The binder covered a largely helical surface of a YfiR family protein from Psychromonas, where aromatic and aliphatic side chains lay among lysines and arginines, with short stretches of strand and loop at the edges. The starting design was a helical minibinder of 71 residues.

Target sequence: MLRLTAQFTLTLLTLMLILSTTAFATTREDAIKSGFIYNFARYSQGEWFNATTAESYNLCSFDTEFVEAAKITLKDLSVRKVPVEVRFLRSDIEEIAGCHTLFISKYDIAKWNDLIIKGLIPNAMLVGEFNNFILSGGHINFFIVGGKVRFEISPNKLKRSGINMSSKVLRLGRIYKGPL

Starting binder: SDFLEELMKDSDDADDDDGRAATAFLIYVAATINGQTDEARAHLTKLYNKPSSNPALRRFVAVHLEALDDD

Computed backbone of the complex, before any changes:
């Protein structure tokens, strides 16, 4: 009886440790994604973001865990000397119009589809992490190769939105070759 | 390779901490693509340890140093 309770307790402790490491890895992946998103803005030129009038560069997402990781990672960083602000979007459509980058995580595909159906996609840099995101109107899409964050990018769709991406970033990504 | 060396020069020539953070990130990404993680780690460690580094740059660089160690 005492040995069985010790084995059960050890098994529960091992399971809790496994769950903890999984949560920590997810937070780091979100921190890396936020670093990508910061550099997409930093290495872009165009009128989707007016540094002269904006009080902040607004990075928006519906994903709470991403927003928490991005707030920590990007704290006190700037785009064109305008401070980065990371915003958690509830379903409030009014706040989405102020976004300079909108990140749609794989958990928010339904919200993305709803924006498409309602015609409410903002004039922002559009970043996702799921199949067909660029085809459906996005600019940049994350994917994982060997545990590393990589991205696919459409310079043509970015240009149609008034965003010109530097060749330094384009050289690091996979160029989208699908329909406009 | 030549692109990673170009990015490291850009990092050394950067005039402000936002530019250093941006180039540090590009160094990280380029190195993970090309398998040059030891060279990137050395450069990012140099940036992290600069006496005049501000906390935002150090924190941003640390995220990428930790990511290199996971590979």
């Amino acid at each position: 009886m005492l040995r069985l309770t010790a084995q059960f307790t050890l098994t529960l402790l091992t399971l809790m440790l496994i769950l903890s490491t999984t949560a920590f890895a997810t937070t780091r992946e979100d921190a890396i994604k936020s670093g990508f998103i910061y550099n997409f803005a930093r290495y872009s030129q165009g009128e989707w973001f007016n540094a002269t009038t904006a009080e902040s560069y607004n990075l928006c997402s519906f994903d709470t865990e991403f927003v928490e990781a991005a707030k920590i990672t990007l704290k006190d960083l700037s785009v064109r000397k305008v401070p980065v602000e990371v915003r958690f979007l509830r379903s409030d459509i009014e706040e989405i119009a102020g976004c300079h980058t909108l990140f749609i995580s794989k958990y928010d595909i339904a919200k993305w589809n709803d924006l498409i159906i309602k015609g409410l996609i903002p004039n922002a840099m559009l970043v996702g992490e799921f199949n067909n995101f660029i085809l459906s109107g996005g600019h940049i899409n994350f994917f994982i190769v060997g545990g590393k964050v990589r991205f696919e990018i459409s310079p043509n769709k970015l240009k149609r939105s008034g965003i010109n991406m530097s060749s330094k970033v384009l050289r690091l990504g996979r160029i989208y070759k699908g329909p406009l | 390779s030549d692109f990673l060396e170009e990015l490291m020069k850009d990092s050394d020539d950067a005039d402000d901490d936002d530019g250093r953070a941006a180039t540090a990130f590009l160094i990280y990404v380029a190195a993970t693509i090309n398998g040059q993680t030891d060279e990137a780690r050395a450069h990012l460690t140099k940036l992290y340890n600069k006496p005049s580094s501000n906390p935002a740059l150090r924190r941003f660089v640390a995220v990428h140093l930790e990511a290199l160690d996971d590979d």

Structures and binding outcomes alike were predictions, and nothing was measured experimentally. Each mutant was built on the running best, initially the starting design, and compared with it.

## Position 71

Asp71→Asn left predicted affinity essentially unchanged, and the starting design remained the running best. The aspartate at the binder's C-terminus had rested against target Lys148, whereas the neutral asparagine found no stable partner. This terminal contact appeared to contribute little.

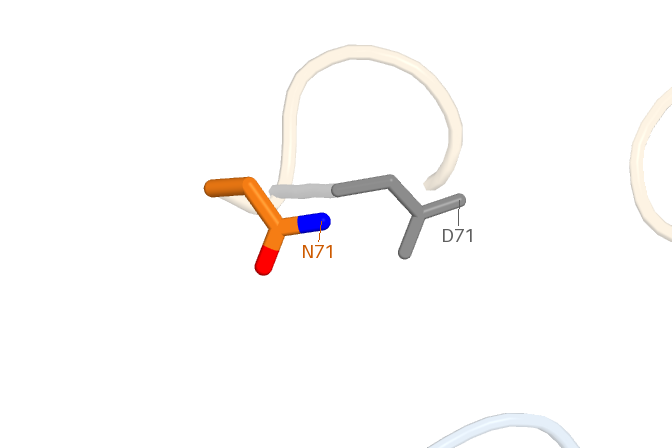
Asp71→Asn, with the old binder laid onto the new pose and no target residue near enough to draw; close-ups show the old side chain in gray, the new in orange and target residues in blue. The close-ups each come from a single predicted structure, whose polar contacts are dashed; some don't hold up in repeat predictions, and the text doesn't count them.

## Position 18

Asp18→Ala was predicted to diminish binding and was set aside. In the binder's second helix, the aspartate had lain against target Ser78 and hydrogen-bonded to its backbone. Alanine, which has no polar side-chain group, only grazed target Tyr38, Arg42 and Ser78. Binder Arg59 also lost its hydrogen bond to the backbone of target Lys75. The carboxylate probably helped to fix this edge of the interface.

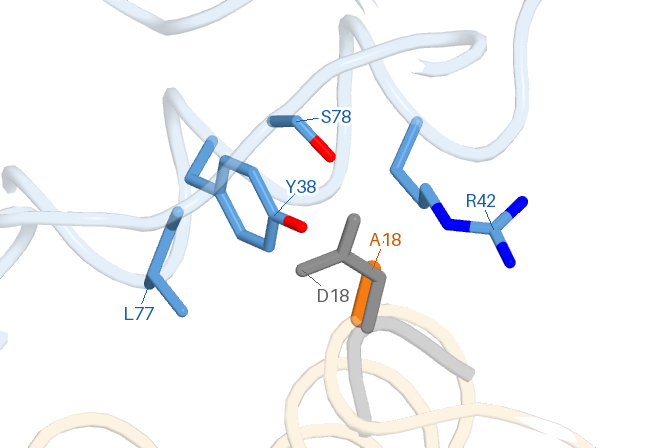
Asp18→Ala beside target Tyr38, Arg42, Leu77 and Ser78.

## Positions 3 and 63

With Phe3→Tyr/Val63→Ile, predicted affinity rose, and the mutant became the running best. In the first helix, tyrosine kept the phenylalanine's packing against target Lys168, Arg171 and Leu172 and added a hydrogen bond to the Lys168 backbone. In the fourth helix, valine had only skimmed the target, while the longer isoleucine settled against target Thr73. Binder Glu66 gained a salt bridge to target Arg28, although binder Phe60 lost contact with target Leu74. Both swaps were plausible small refinements, and their contributions could not be separated.

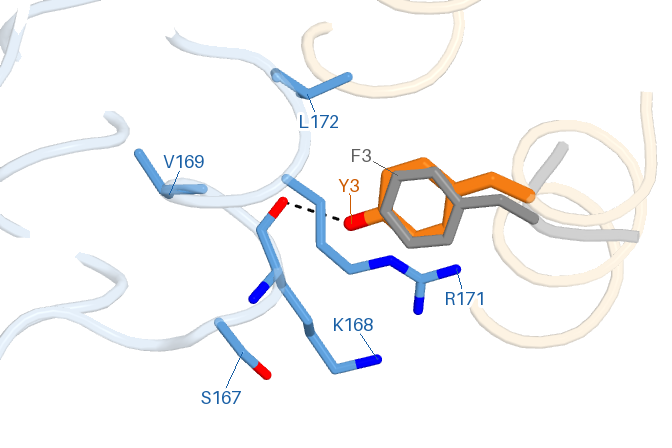
Phe3→Tyr beside target Lys168, Arg171 and Leu172.

## Positions 3 and 67

The mutant Tyr3→Leu/Ala67→Ser was predicted to bind more weakly and was not kept. Leucine reached the same target residues as tyrosine but could not make the hydrogen bond to the Lys168 backbone. Serine, like alanine before it in the fourth helix, made only glancing contact with target Arg28 and Ile32. Loss of the tyrosine's ring and hydroxyl was a reasonable explanation, although serine, a poorer helix former than alanine, may have contributed.

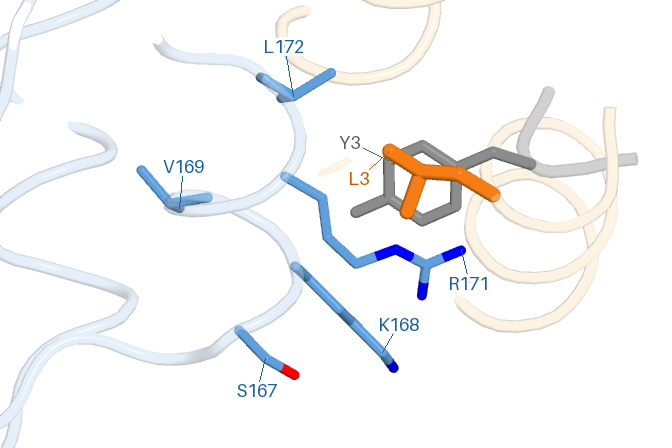
Tyr3→Leu beside target Lys168, Arg171 and Leu172.

## Positions 33 and 56

The modelled interface deteriorated sharply with Ile33→Leu/Ala56→Leu, so neither swap was retained. Leu33, in the second helix, met target Arg150 and Leu172 just as isoleucine had. Leu56, in the fourth, extended the alanine's contact with target Asp76 to Lys75. Elsewhere, binder Asp18 lost its hold on target Ser78 and binder Phe25 left target Gly35, while binder Tyr28 and Ile63 gained packing. The pattern suggested that added bulk or altered branching had shifted the binder, but did not show which swap was responsible.

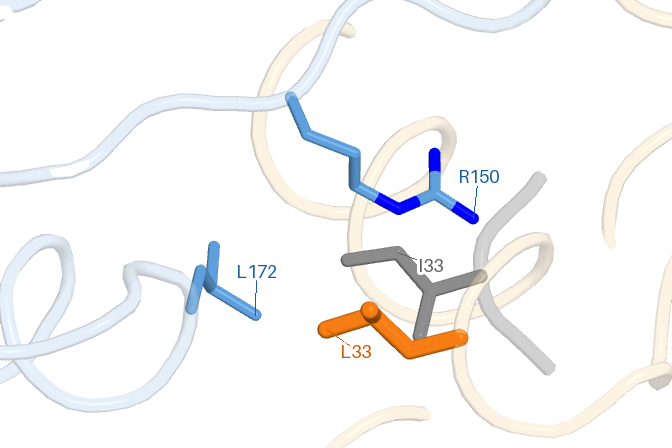
Ile33→Leu beside target Arg150 and Leu172.

## Positions 3 and 22

Predicted affinity fell steeply for Tyr3→Leu/Ala22→Pro, which was discarded. This time Leu3 lost both the hydrogen bond and the packing with target Lys168. Proline added target Arg42 to the alanine's contact with Tyr43, but binder Asp18 exchanged its contacts with target Ser78 for a backbone hydrogen bond to Arg42. Because proline cannot donate a helical hydrogen bond, it may have distorted the second helix. That would fit a larger fall than in the earlier Leu3 mutant, although proline was not tested alone.

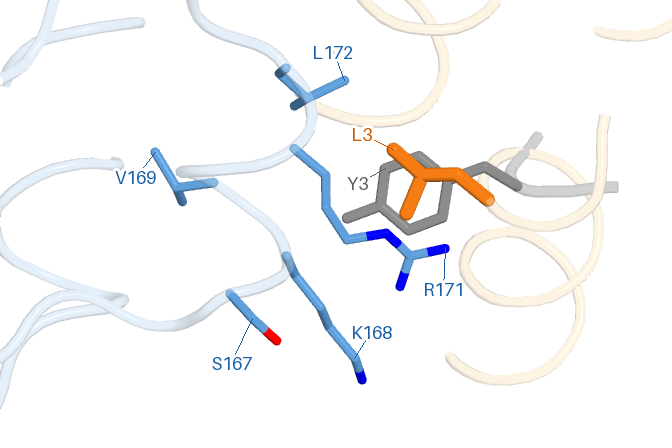
Tyr3→Leu, in the mutant that also carried Ala22→Pro, beside target Lys168, Arg171 and Leu172.

## Position 54

Asn54→Ser was predicted to boost binding and was carried into the running best. Neither residue made lasting contact with the target from this binder loop, so the contacts did not explain the gain. An effect on the loop leading into the fourth helix was conceivable.

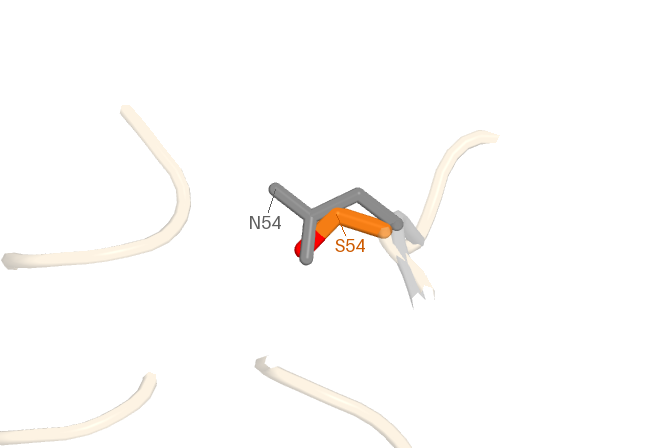
Asn54→Ser, with no target residue near enough to draw.

## Position 21

Ala21→Leu proved inferior by the score, and alanine was retained. From the second helix, leucine packed against target Tyr38 and Leu77, which alanine had only brushed. However, neighbouring binder Asp18 lost its hydrogen bonds to target Tyr38 and the Ser78 backbone, along with its packing on Ser78. The larger side chain seemed to crowd out a polar anchor worth more than the added hydrophobic contact.

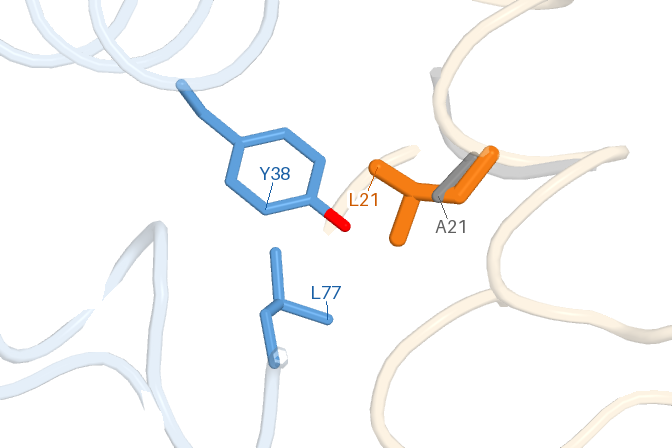
Ala21→Leu beside target Tyr38 and Leu77.

## Position 6

Glu6→Phe made no appreciable difference to predicted binding and was not adopted. The glutamate in the first helix had formed salt bridges with target Lys168 and Arg171, whereas phenylalanine simply lay against Lys168. Packing along the lysine's hydrocarbon chain may have offset the lost charge pairing, or these salt bridges may have been worth little.

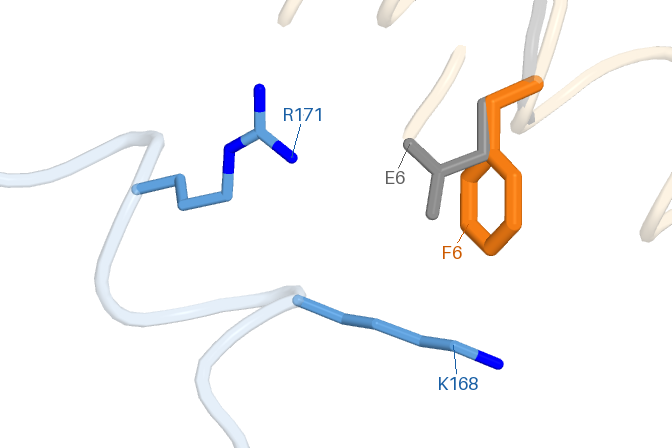
Glu6→Phe beside target Lys168 and Arg171.

## Position 30

The modelled interface improved with Ala30→Asp, giving a new running best. In the second helix, aspartate packed against target Leu172, at the limit of the alanine's reach. Binder Phe60 regained target Leu74, while binder Glu6 lost its salt bridge to target Arg171. Aspartate is not an obvious partner for leucine and formed no salt bridge here, so the gain may have reflected a subtle change in how the binder sat.

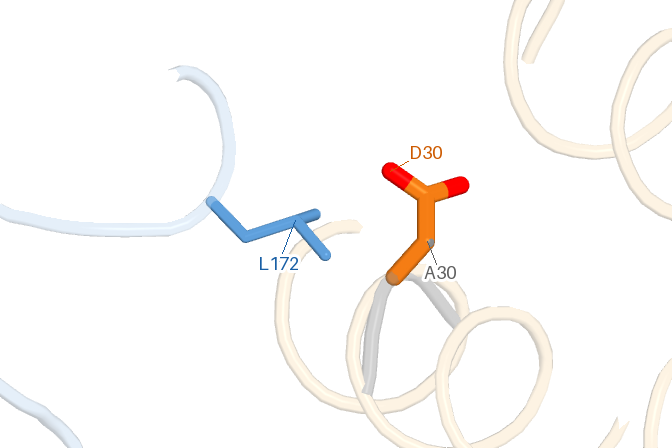
Ala30→Asp beside target Leu172.

## Position 63

For Ile63→Tyr, predicted affinity fell, and isoleucine stayed. Tyrosine kept the contact with target Thr73 and spread onto Ala31 and Ile72, while binder Arg59 gained a salt bridge to target Asp76. These additions did not account for the decline. A large ring with a polar tip possibly fitted this patch less comfortably than a compact aliphatic side chain.

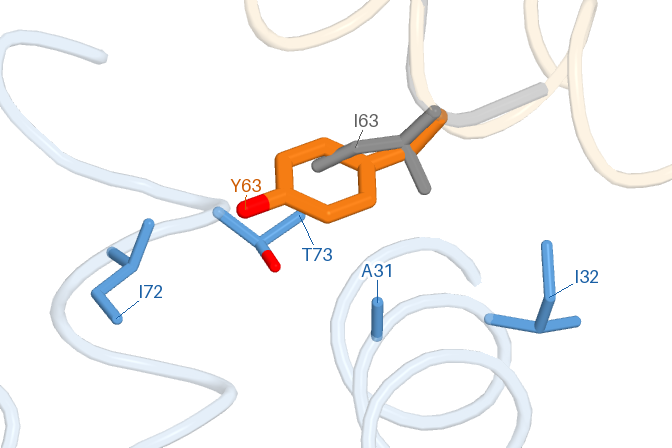
Ile63→Tyr beside target Ala31, Ile32, Ile72 and Thr73.

## Position 23

Thr23→Leu was predicted to bind about as tightly as the running best, which was left in place. Threonine, in the second helix, had been on the fringe of target Tyr43, and leucine came only lightly against Tyr43 and Lys168. The binder gave up the salt bridge from Glu6 to target Lys168, the hydrogen bond from Asp18 to target Tyr38 and the packing of Phe60 on target Leu74, apparently at little net cost.

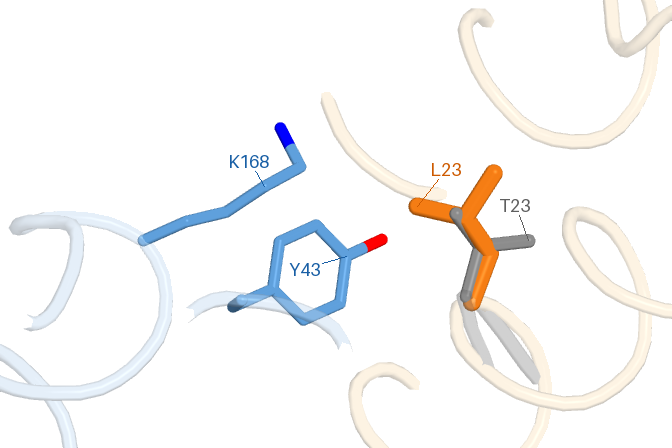
Thr23→Leu beside target Tyr43 and Lys168.

## Positions 3 and 59

Tyr3→Trp/Arg59→Tyr was predicted to bind far more weakly and was dropped. Tryptophan still lay against target Lys168 and Arg171, but lost Leu172 and the hydrogen bond to the Lys168 backbone. In the fourth helix, arginine had hydrogen-bonded to the backbones of target Ile72 and Lys75, whereas tyrosine merely packed on Ile72 and Thr73. Binder Asp30 and Ala56 also lost their packing on the target. Each swap thus removed hydrogen bonding to the target backbone, and either or both could have caused the decline.

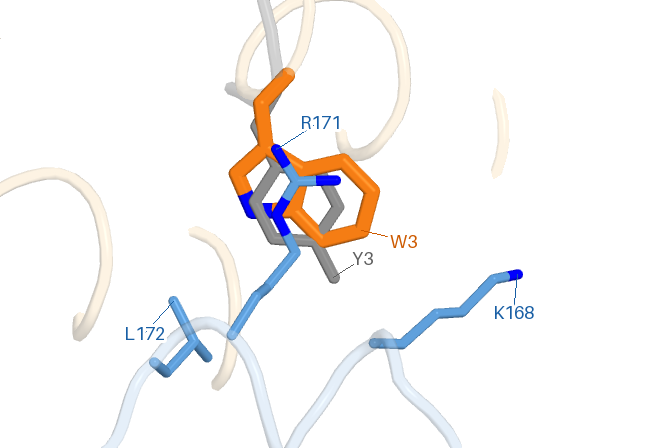
Tyr3→Trp beside target Lys168, Arg171 and Leu172.

## Position 60

Phe60→Ala lowered predicted affinity severely, and phenylalanine was kept. From the fourth helix, its ring had nestled among target Gly35, Thr73, Leu74 and Leu77, where alanine made no persistent contact. The disturbance reached the binder's first helix, as Tyr3 lost its packing on target Lys168 and both Glu6 and Asp10 lost their salt bridges to it. The ring probably filled a hollow over the glycine and held the whole binder in register.

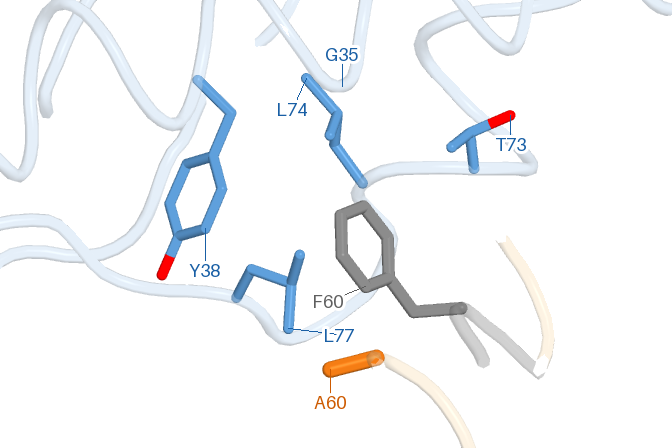
Phe60→Ala beside target Gly35, Tyr38, Thr73, Leu74 and Leu77.

## Positions 22 and 56

Ala22→Thr/Ala56→Pro was markedly inferior by the score and was not carried forward. Threonine added target Tyr38 and Asn39 to the alanine's contacts with Arg42 and Tyr43, and proline stayed against target Asp76. Binder Leu26 lost target Asn39, and binder Phe60 lost target Leu74. Both new residues are less favourable within a helix than alanine, and either might have strained a close fit.

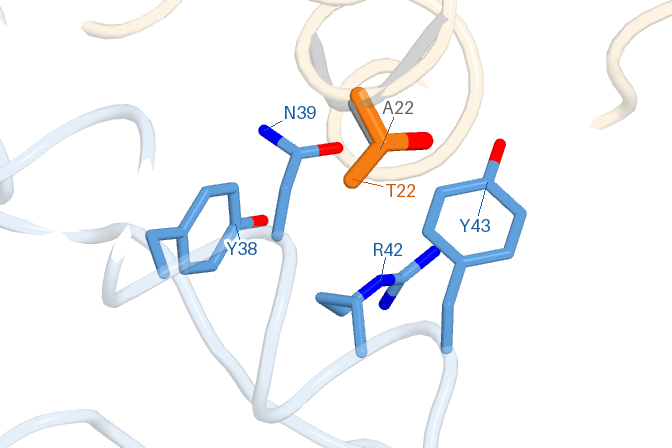
Ala22→Thr beside target Tyr38, Asn39, Arg42 and Tyr43.

## Positions 25 and 30

With Phe25→His/Asp30→Gly, predicted affinity held roughly level, and the running best stood. Histidine preserved the phenylalanine's packing from the second helix against target Ile32, Gly35, Phe36 and Asn39, and added a hydrogen bond to the Phe36 backbone. Glycine scarcely reached target Leu172, while binder Glu6 recovered its salt bridge to target Arg171. Both swaps may have been neutral, or a gain from one may have masked a loss from the other.

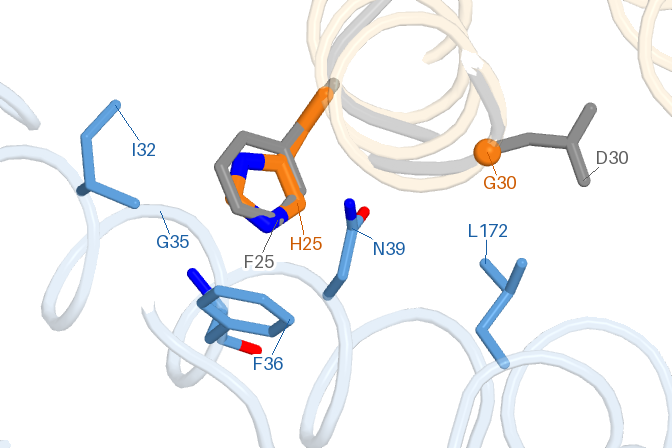
Phe25→His/Asp30→Gly beside target Ile32, Gly35, Phe36, Asn39 and Leu172.

## The resulting design

The best design overall carried Phe3→Tyr/Ala30→Asp/Asn54→Ser/Val63→Ile. It was predicted to bind far more tightly than the starting design, and its interface was modelled with confidence.

Final binder: SDYLEELMKDSDDADDDDGRAATAFLIYVDATINGQTDEARAHLTKLYNKPSSSPALRRFVAIHLEALDDD

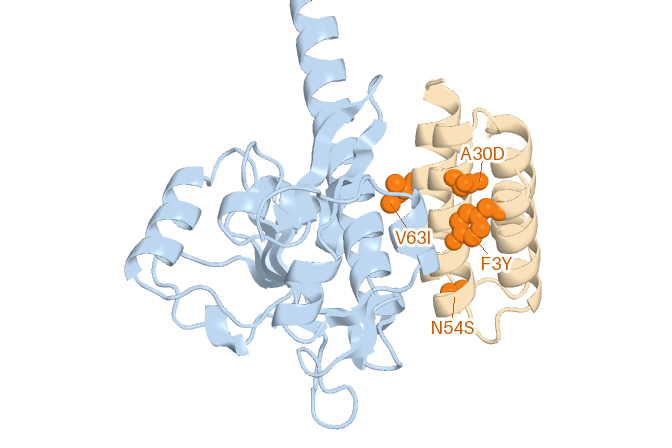
The final complex, with the target in pale blue, the binder in pale orange and the side chains that differ from the start as orange spheres.

The predictions favored a binder with a hydrophobic centre and polar anchors to the target backbone. The clearest requirements were a large ring at binder position 60, where phenylalanine lay among target Gly35, Thr73, Leu74 and Leu77, and a hydrogen-bonding side chain at position 18, where aspartate held target Ser78. Binder position 25 covered target Ile32 to Asn39 with phenylalanine, and histidine was tolerated alongside Gly30. Binder Leu26, Val29 and Ile33 gathered around target Leu172, although none was tested alone.

Around this centre, the modelled interface favored serine at binder position 54, aspartate over alanine at 30, and isoleucine over tyrosine at 63. Binder Tyr3 and Arg59, both hydrogen-bonded to the target backbone, appeared worth keeping, as did the small alanines at 22 and 56, though this evidence came from paired swaps. Binder positions 6, 23 and 71 accepted the swaps tried. The predictions argued against bulk at position 21, against prolines in the contacting helices, and against enlarging a side chain at the expense of an existing hydrogen bond to the target backbone.